# A minibinder against a ribbon-helix-helix protein

The target is a ribbon-helix-helix domain-containing protein from Alphaproteobacteria.

Target sequence: MTSIYHPPVKRSIEIAGHKTSISLEPLFWDLLRQCALRENVPINALVARIDAERLEADTPPGLASAIRVWLVAALP

Starting binder sequence: MSEEEIERAYEEEIERFLKGGGGWAFLFVLILRYAPRSPKVRADLIEIVREHPEKGELDRFEIEAVIAVLRR

This is the structural model for those sequences.
Amino acid sequence: MTSIYHPPVKRSIEIAGHKTSISLEPLFWDLLRQCALRENVPINALVARIDAERLEADTPPGLASAIRVWLVAALP
Amino acid sequence: MSEEEIERAYEEEIERFLKGGGGWAFLFVLILRYAPRSPKVRADLIEIVREHPEKGELDRFEIEAVIAVLRR
Repeated sequence: MTSIYHPPVKRSIEIAGHKTSISLEPLFWDLLRQCALRENVPINALVARIDAERLEADTPPGLASAIRVWLVAALP
Repeated sequence: MSEEEIERAYEEEIERFLKGGGGWAFLFVLILRYAPRSPKVRADLIEIVREHPEKGELDRFEIEAVIAVLRR
């Protein structure tokens, strides 16, 4: 298990032809990767879906926040 | 483990969370491990997220979303 004390790690993810910089703790990167594998999609496709979903809100949250919330909402 | 044993373990970990650097990942693990096991833990986490949002590094959107998850 990745250390819960590790600071956020910044990575570039390509969404719709644009590179987007996202900072997430390694735990969240690992969980996101696991979700993408489970759905049999590339990680950038999952992120693009979350990005599109957040933009439907009246006041869209930041992408990193949307990803973390998406992951916590997926908990049983 | 009994509910009382789970709550005692949670109390030790939440104290570490509050006294240490905290962080989103630590908060996520506390939710994952303890929240399904005890309504008392869920209520305590809701209160902590409201009173100490800086410990999880939560913005307003994240605070409301986490509380909604803890209430379901």

All structures and binding outcomes here are computed predictions, with no affinity measurements behind them.

## Helix 2, helix 4 and their loops

The first variant changes binder Gly23 to Leu, and predicted affinity is far lower than for the starting design, which serves as the reference. Gly23 lies in the loop before helix 2 and makes no lasting contact with the target, yet with leucine the binder cannot be placed reliably. Contacts do not explain this; the turn may need a backbone shape that only glycine adopts easily.

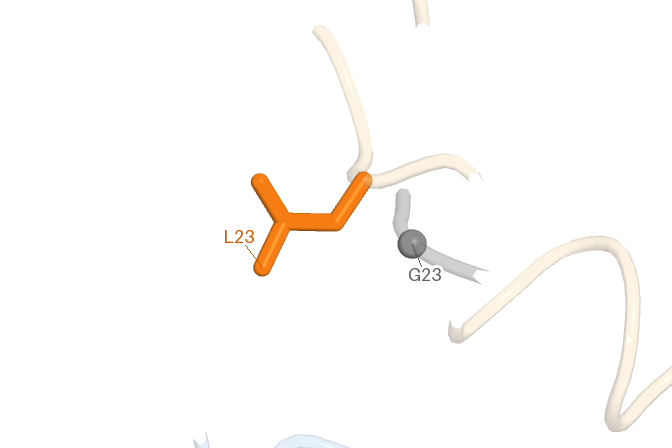
Binder Gly23 to Leu, with the old side chain gray and the new one orange; target residues, blue in the close-ups, are too distant to appear here. Here and below, any dashes link polar atoms that lie close in one sampled model; the text goes by what most predictions agree on, which may be fewer bonds.

Changing binder Phe28 to Leu and Glu62 to Asp is predicted to impair binding severely. In the reference, Phe28 on helix 2 nestles among target Phe28, Leu31, Leu71, Val72 and Leu75. Glu62 on helix 4 hydrogen-bonds to target Ser65, touches target Val69 and forms a salt bridge with target Arg68. The variant has no dependable bound structure. Leucine may underfill the hydrophobic patch, although the two substitutions are not separated here.

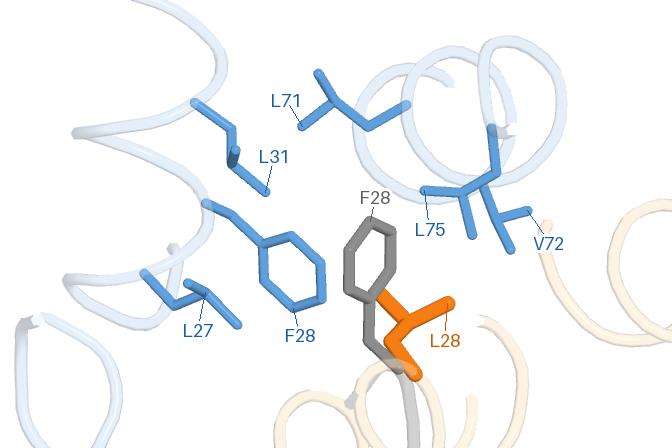
Binder Phe28 to Leu, overlaid on the reference pose among target Leu27, Phe28, Leu31, Leu71, Val72 and Leu75.

With binder Leu32 to Met and Asp59 to Asn, the modelled interface improves greatly, and this variant becomes the reference. Position 32 on helix 2 still rests against target Leu75, and loop position 59 still hydrogen-bonds to target Ser65, so the contacts leave the gain unexplained. Flexible methionine may fit more comfortably, or neutral asparagine may ease repulsion near binder Glu57 and Glu62.

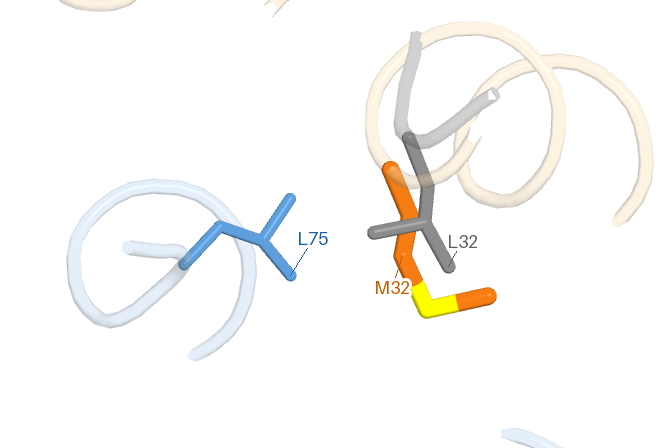
Binder Leu32 to Met beside target Leu75.

The variant combining binder Arg16 to His with Glu62 to Tyr is expected to be a much weaker binder. In the reference, Arg16 reaches from helix 1 to hydrogen-bond with target Tyr5, while Glu62 engages target Ser65 and Arg68. No convincing complex emerges after the change. Both substitutions exchange a flexible, charged side chain for a ring, which may be unable to meet the same polar partners.

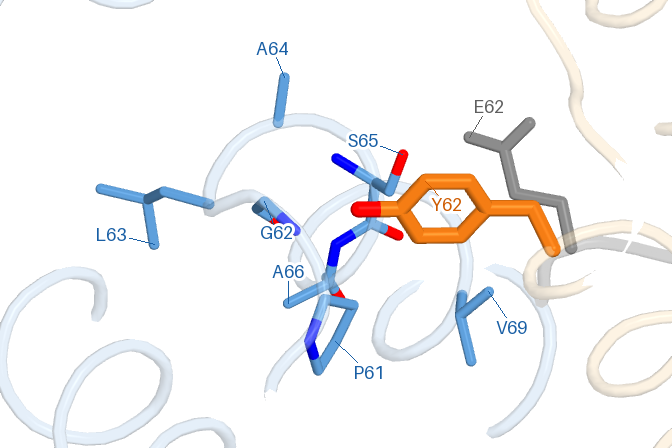
Binder Glu62 to Tyr, overlaid on the reference pose near target Pro61, Ser65, Ala66 and Val69.

When binder Arg16 to Lys, Ala25 to Val and Met32 to Tyr come together, the modelled interface deteriorates sharply. Lys16 loses the hydrogen bond to target Tyr5. Val25, on helix 2, keeps alanine's contacts with target Ile4, Glu25 and Leu27 and adds Tyr5, while binder Tyr32 stays on target Leu75. Nearby, binder Trp24 gains target Val72, but binder Phe26 and Phe28 lose target Ile4 and Leu27, respectively. Branched valine may be nudging the helix out of position, though any of the three substitutions could contribute.

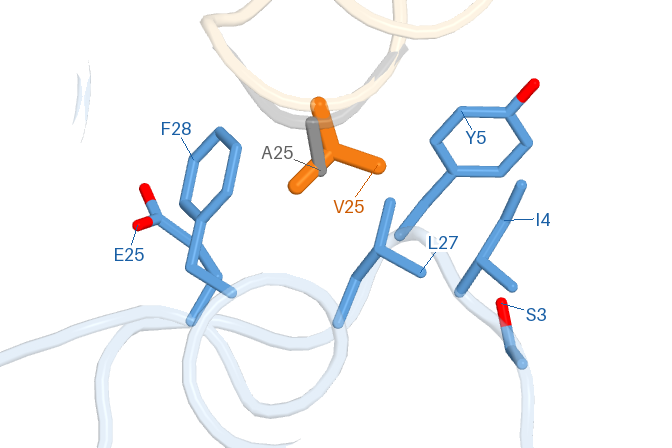
Binder Ala25 to Val among target Ile4, Tyr5, Glu25 and Leu27.

## The surface around target Ser65 and the flanks of helix 2

Binder Phe61 to Trp, made alone, is predicted to improve binding and is carried forward. Phenylalanine at this helix 4 position covers target Pro61, Ser65 and Val69. Tryptophan keeps these contacts and extends to target Ala66, while binder Trp24 picks up target Val72. The broader indole ring probably suits this stretch of small side chains because it buries more of their surface.

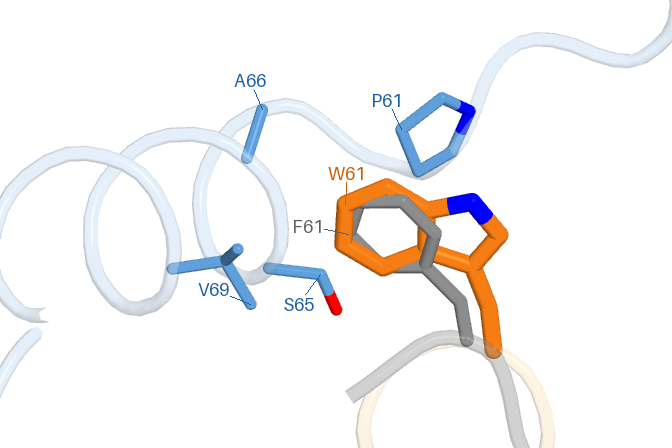
Binder Phe61 to Trp against target Pro61, Ser65, Ala66 and Val69.

For binder Val29 to Ile, Pro36 to Phe and Glu62 to Asp, predicted affinity is higher, and all three enter the reference. Val29 on helix 2 only grazes target Ile4 and Leu27, whereas isoleucine settles against Leu27. In the following loop, Pro36 brushes target Pro76, whereas phenylalanine lies against target Leu75. Asp62 gives up glutamate's packing against target Ser65 but keeps the hydrogen bond; the salt bridge to target Arg68 is already absent before this change.

The added hydrophobic contacts are a plausible source of the gain. Since Asp62 is tolerated here, Phe28 to Leu becomes the likelier cause of the earlier loss, although the surrounding sequence differs.

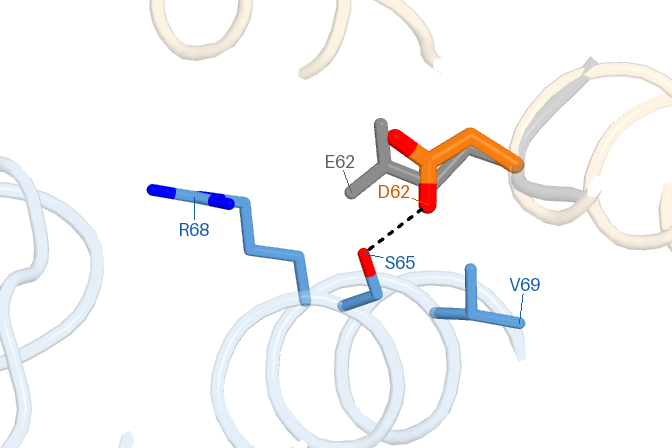
Binder Glu62 to Asp near target Ser65, Arg68 and Val69.

Together, binder Gly21 to Ser, Phe26 to Glu and Ile31 to Leu are predicted to impair binding greatly. Loop residue Gly21 has no stable partner in the reference, but on helix 2, Phe26 lies against target Ile4 and Tyr5, and Ile31 against target Val72. The variant's placement is uncertain. A carboxylate is costly to bury against nonpolar groups, which makes Glu26 a reasonable suspect.

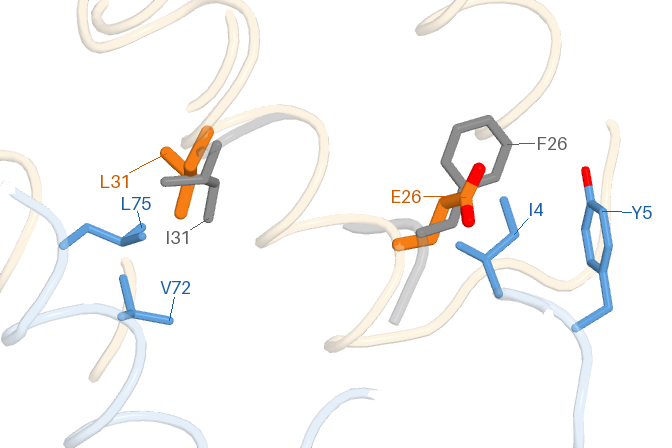
Binder Phe26 to Glu and Ile31 to Leu, overlaid on the reference pose with target Ile4, Tyr5, Val72 and Leu75.

With binder Met32 to Val and Asp62 to Arg, predicted affinity is much lower. The reference uses these positions to touch target Leu75 and hydrogen-bond to target Ser65, and the variant finds no well-defined binding mode. Valine may be too short to reach the leucine, while arginine would bring a long, positive side chain near target Arg68.

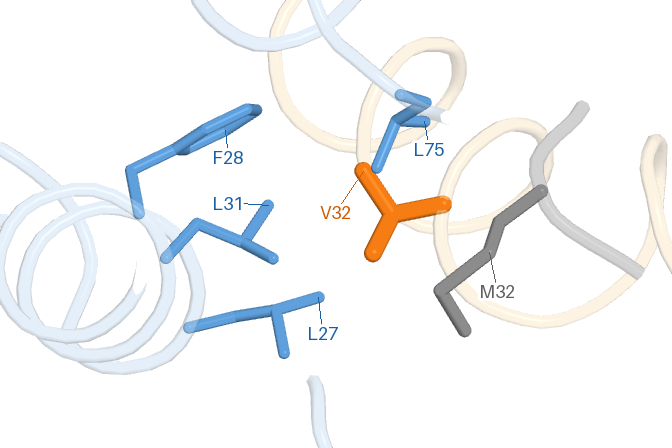
Binder Met32 to Val with target Leu27, Phe28, Leu31 and Leu75.

A variant carrying binder Ile31 to Trp, Phe36 to Val and Asp62 to Asn is expected to be a far weaker binder. The original residues meet target Val72, Leu75 and Ser65, respectively, but the new complex is too uncertain for contacts to be assigned. Crowding at position 31, lost reach at 36 and altered hydrogen bonding at 62 are all possible causes.

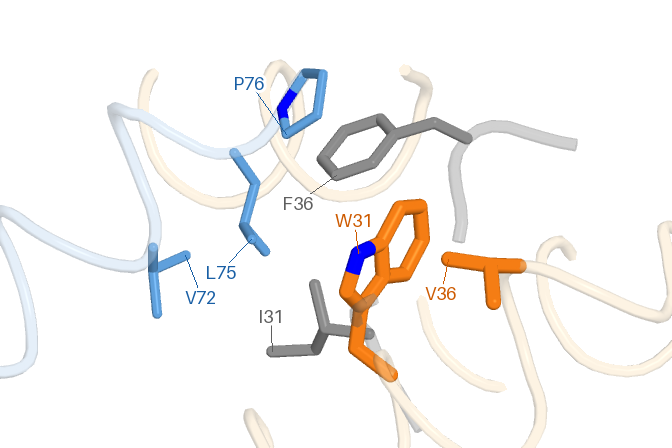
Binder Ile31 to Trp and Phe36 to Val near target Val72, Leu75 and Pro76.

After binder Ile29 to Val and Val66 to Phe, the modelled interface deteriorates severely. The first substitution shortens a side chain resting on target Leu27, and the second enlarges a helix 4 residue that only skims target Val69. No reliable bound arrangement remains. Earlier references form a complex with Val29, so suspicion falls mainly on Phe66, whose ring may lack room.

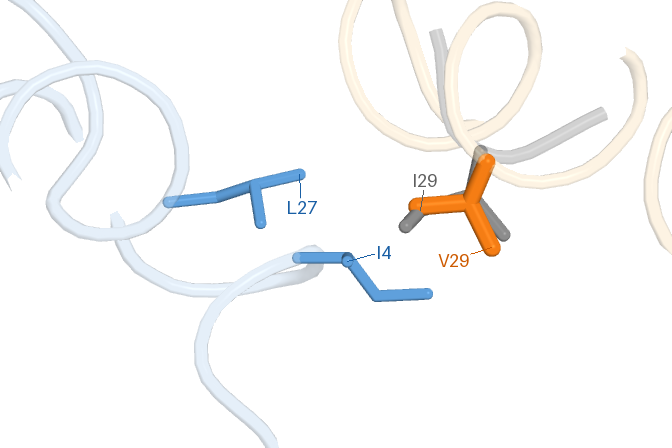
Binder Ile29 to Val beside target Ile4 and Leu27.

Pairing binder Glu57 to Lys with Trp61 to Ile gives a far lower predicted affinity. Loop residue Glu57 sits near the like-charged target Glu25; lysine removes that repulsion but finds no steady partner. Ile61 touches target Thr59 and Pro61, giving up tryptophan's coverage of target Ser65, Ala66 and Val69. Binder Asn59 also loses its hydrogen bond to target Ser65. Losing the broad ring probably outweighs any electrostatic benefit, though the effect of Lys57 alone is unknown.

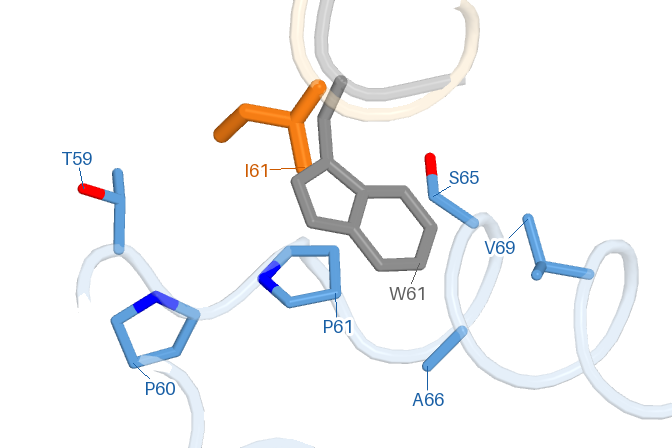
Binder Trp61 to Ile with target Thr59, Pro61, Ser65, Ala66 and Val69.

## Contacts toward the two ends of the target chain

Binder Val69 to Ile leaves predicted affinity about the same, and the reference keeps valine. Either side chain on helix 4 meets target Val72 and Ala73. With isoleucine, binder Arg72 loses both its packing against target Ala73 and its hydrogen bond to that residue's backbone. The extra carbon appears to be tolerated without reaching a new partner.

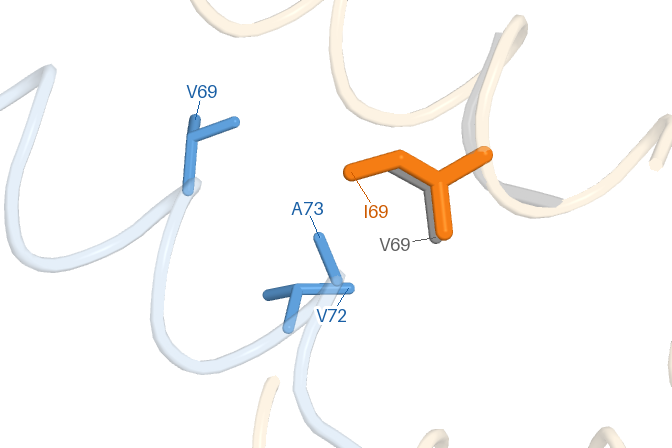
Binder Val69 to Ile against target Val69, Val72 and Ala73.

When binder Phe26 to Glu accompanies Val69 to Ile, the variant is expected to be a much weaker binder. In the reference, these positions touch target Ile4 and Tyr5, and target Val72 and Ala73, respectively; the variant cannot be positioned with confidence. Because Ile69 alone changes little, the loss points to Glu26. This supports the inference that the target's N-terminal loop needs a nonpolar partner here.

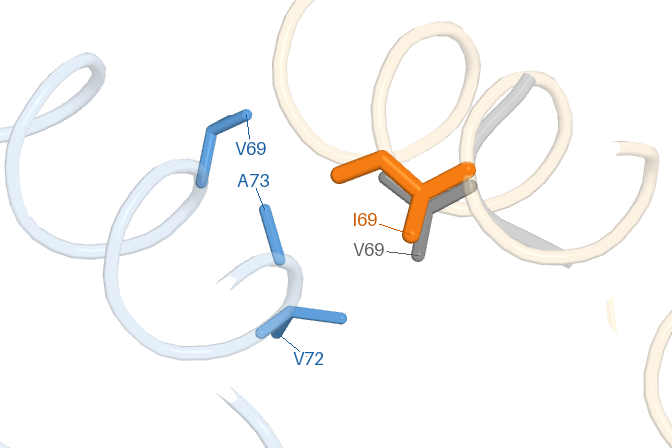
Binder Val69 to Ile in the paired variant, with target Val69, Val72 and Ala73.

Changing binder Phe26 to Tyr and Ala65 to Gly is predicted to impair binding. Tyr26 retains target Ile4 but loses target Tyr5. On helix 4, the methyl group of Ala65 sits against target Val69, which glycine hardly reaches. The added hydroxyl may shift the ring, and glycine may both leave a gap and loosen the helix, so either substitution could be responsible.

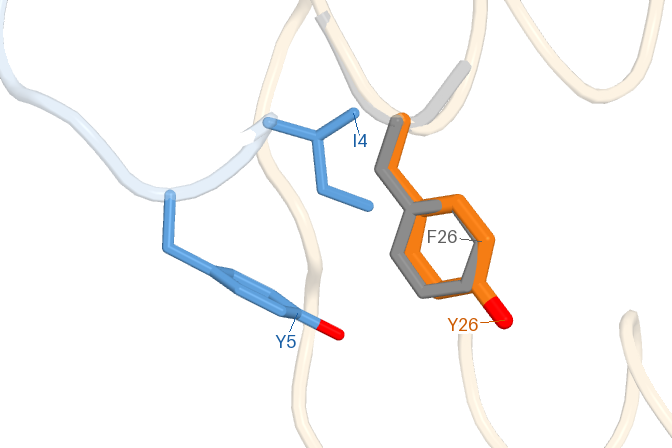
Binder Phe26 to Tyr beside target Ile4 and Tyr5.

With binder Ala25 to Val, Met32 to Leu and Ala65 to Phe, the modelled interface deteriorates greatly. In the reference, Ala25 fits against target Ile4, Glu25 and Leu27, binder Met32 against target Leu75, and binder Ala65 against target Val69. The variant yields no trustworthy complex. Enlarging two closely packed alanines may hold the helices away from the target. Both variants containing Val25 fare poorly, although neither isolates it.

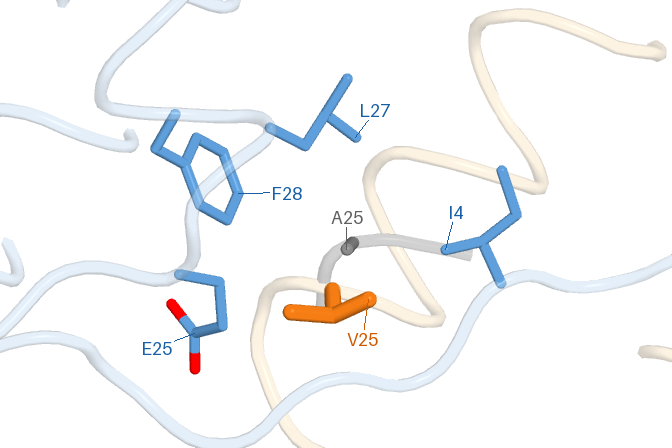
Binder Ala25 to Val with target Ile4, Glu25, Leu27 and Phe28.

Binder Met32 to Trp is predicted to leave binding essentially unchanged, so methionine stays. Tryptophan keeps the contact with target Leu75, but binder Phe36 loses its own contact with that residue. Position 32 evidently has room for a large ring, which may simply take over surface that its neighbor already covers.

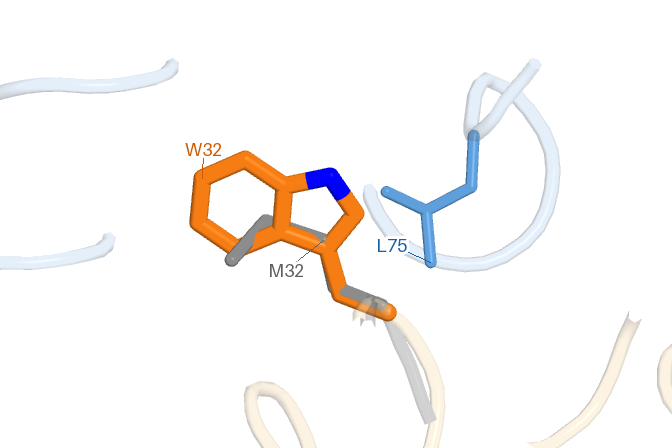
Binder Met32 to Trp beside target Leu75.

## The interface as a whole

The best design overall carries Val29 to Ile, Leu32 to Met, Pro36 to Phe, Asp59 to Asn, Phe61 to Trp and Glu62 to Asp. Its predicted affinity is far higher than that of the starting design, and its interface is modelled with confidence.

Final binder sequence: MSEEEIERAYEEEIERFLKGGGGWAFLFILIMRYAFRSPKVRADLIEIVREHPEKGELNRWDIEAVIAVLRR

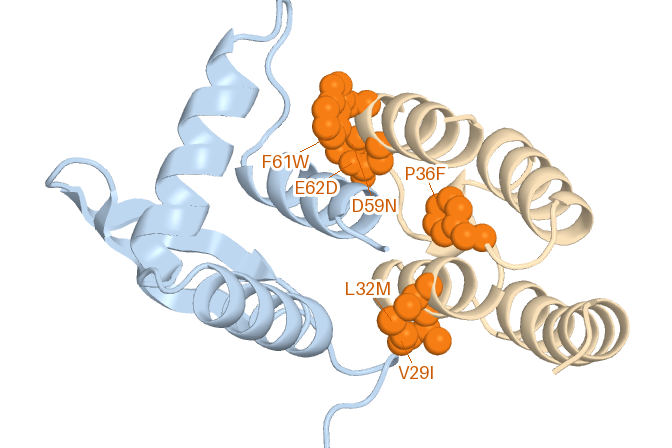
The final complex, with the target pale blue, the binder pale orange and the side chains that differ from the start as orange spheres.

The predictions favor a hydrophobic face on binder helix 2 built around aromatic residues. Binder Phe28 fills the patch formed by target Leu27, Phe28, Leu31, Leu71, Val72 and Leu75. Binder Trp24 spans target Phe28, Arg68, Val69 and Val72, and binder Phe26 covers target Ile4 and Tyr5. Around them, binder Ile29, Ile31, Met32 and the loop residue Phe36 supply nonpolar reach toward target Leu27, Val72 and Leu75.

On helix 4, they favor a broad ring at binder position 61, where tryptophan gives the only gain traced to a single substitution. Short polar side chains, binder Asn59 and Asp62, hydrogen-bond to target Ser65. Valine or isoleucine serves at binder position 69, and alanine appears to suit the close approaches at positions 25 and 65.

The clearest changes to avoid in the binder are leucine in place of Gly23 and a negative charge at position 26. Less directly, combined substitutions argue against shrinking the rings at 28 and 61, enlarging 25, 65 or 66, and placing arginine or tyrosine at 62. Extra bulk at 32 or 69 can be tolerated, but brings no predicted gain.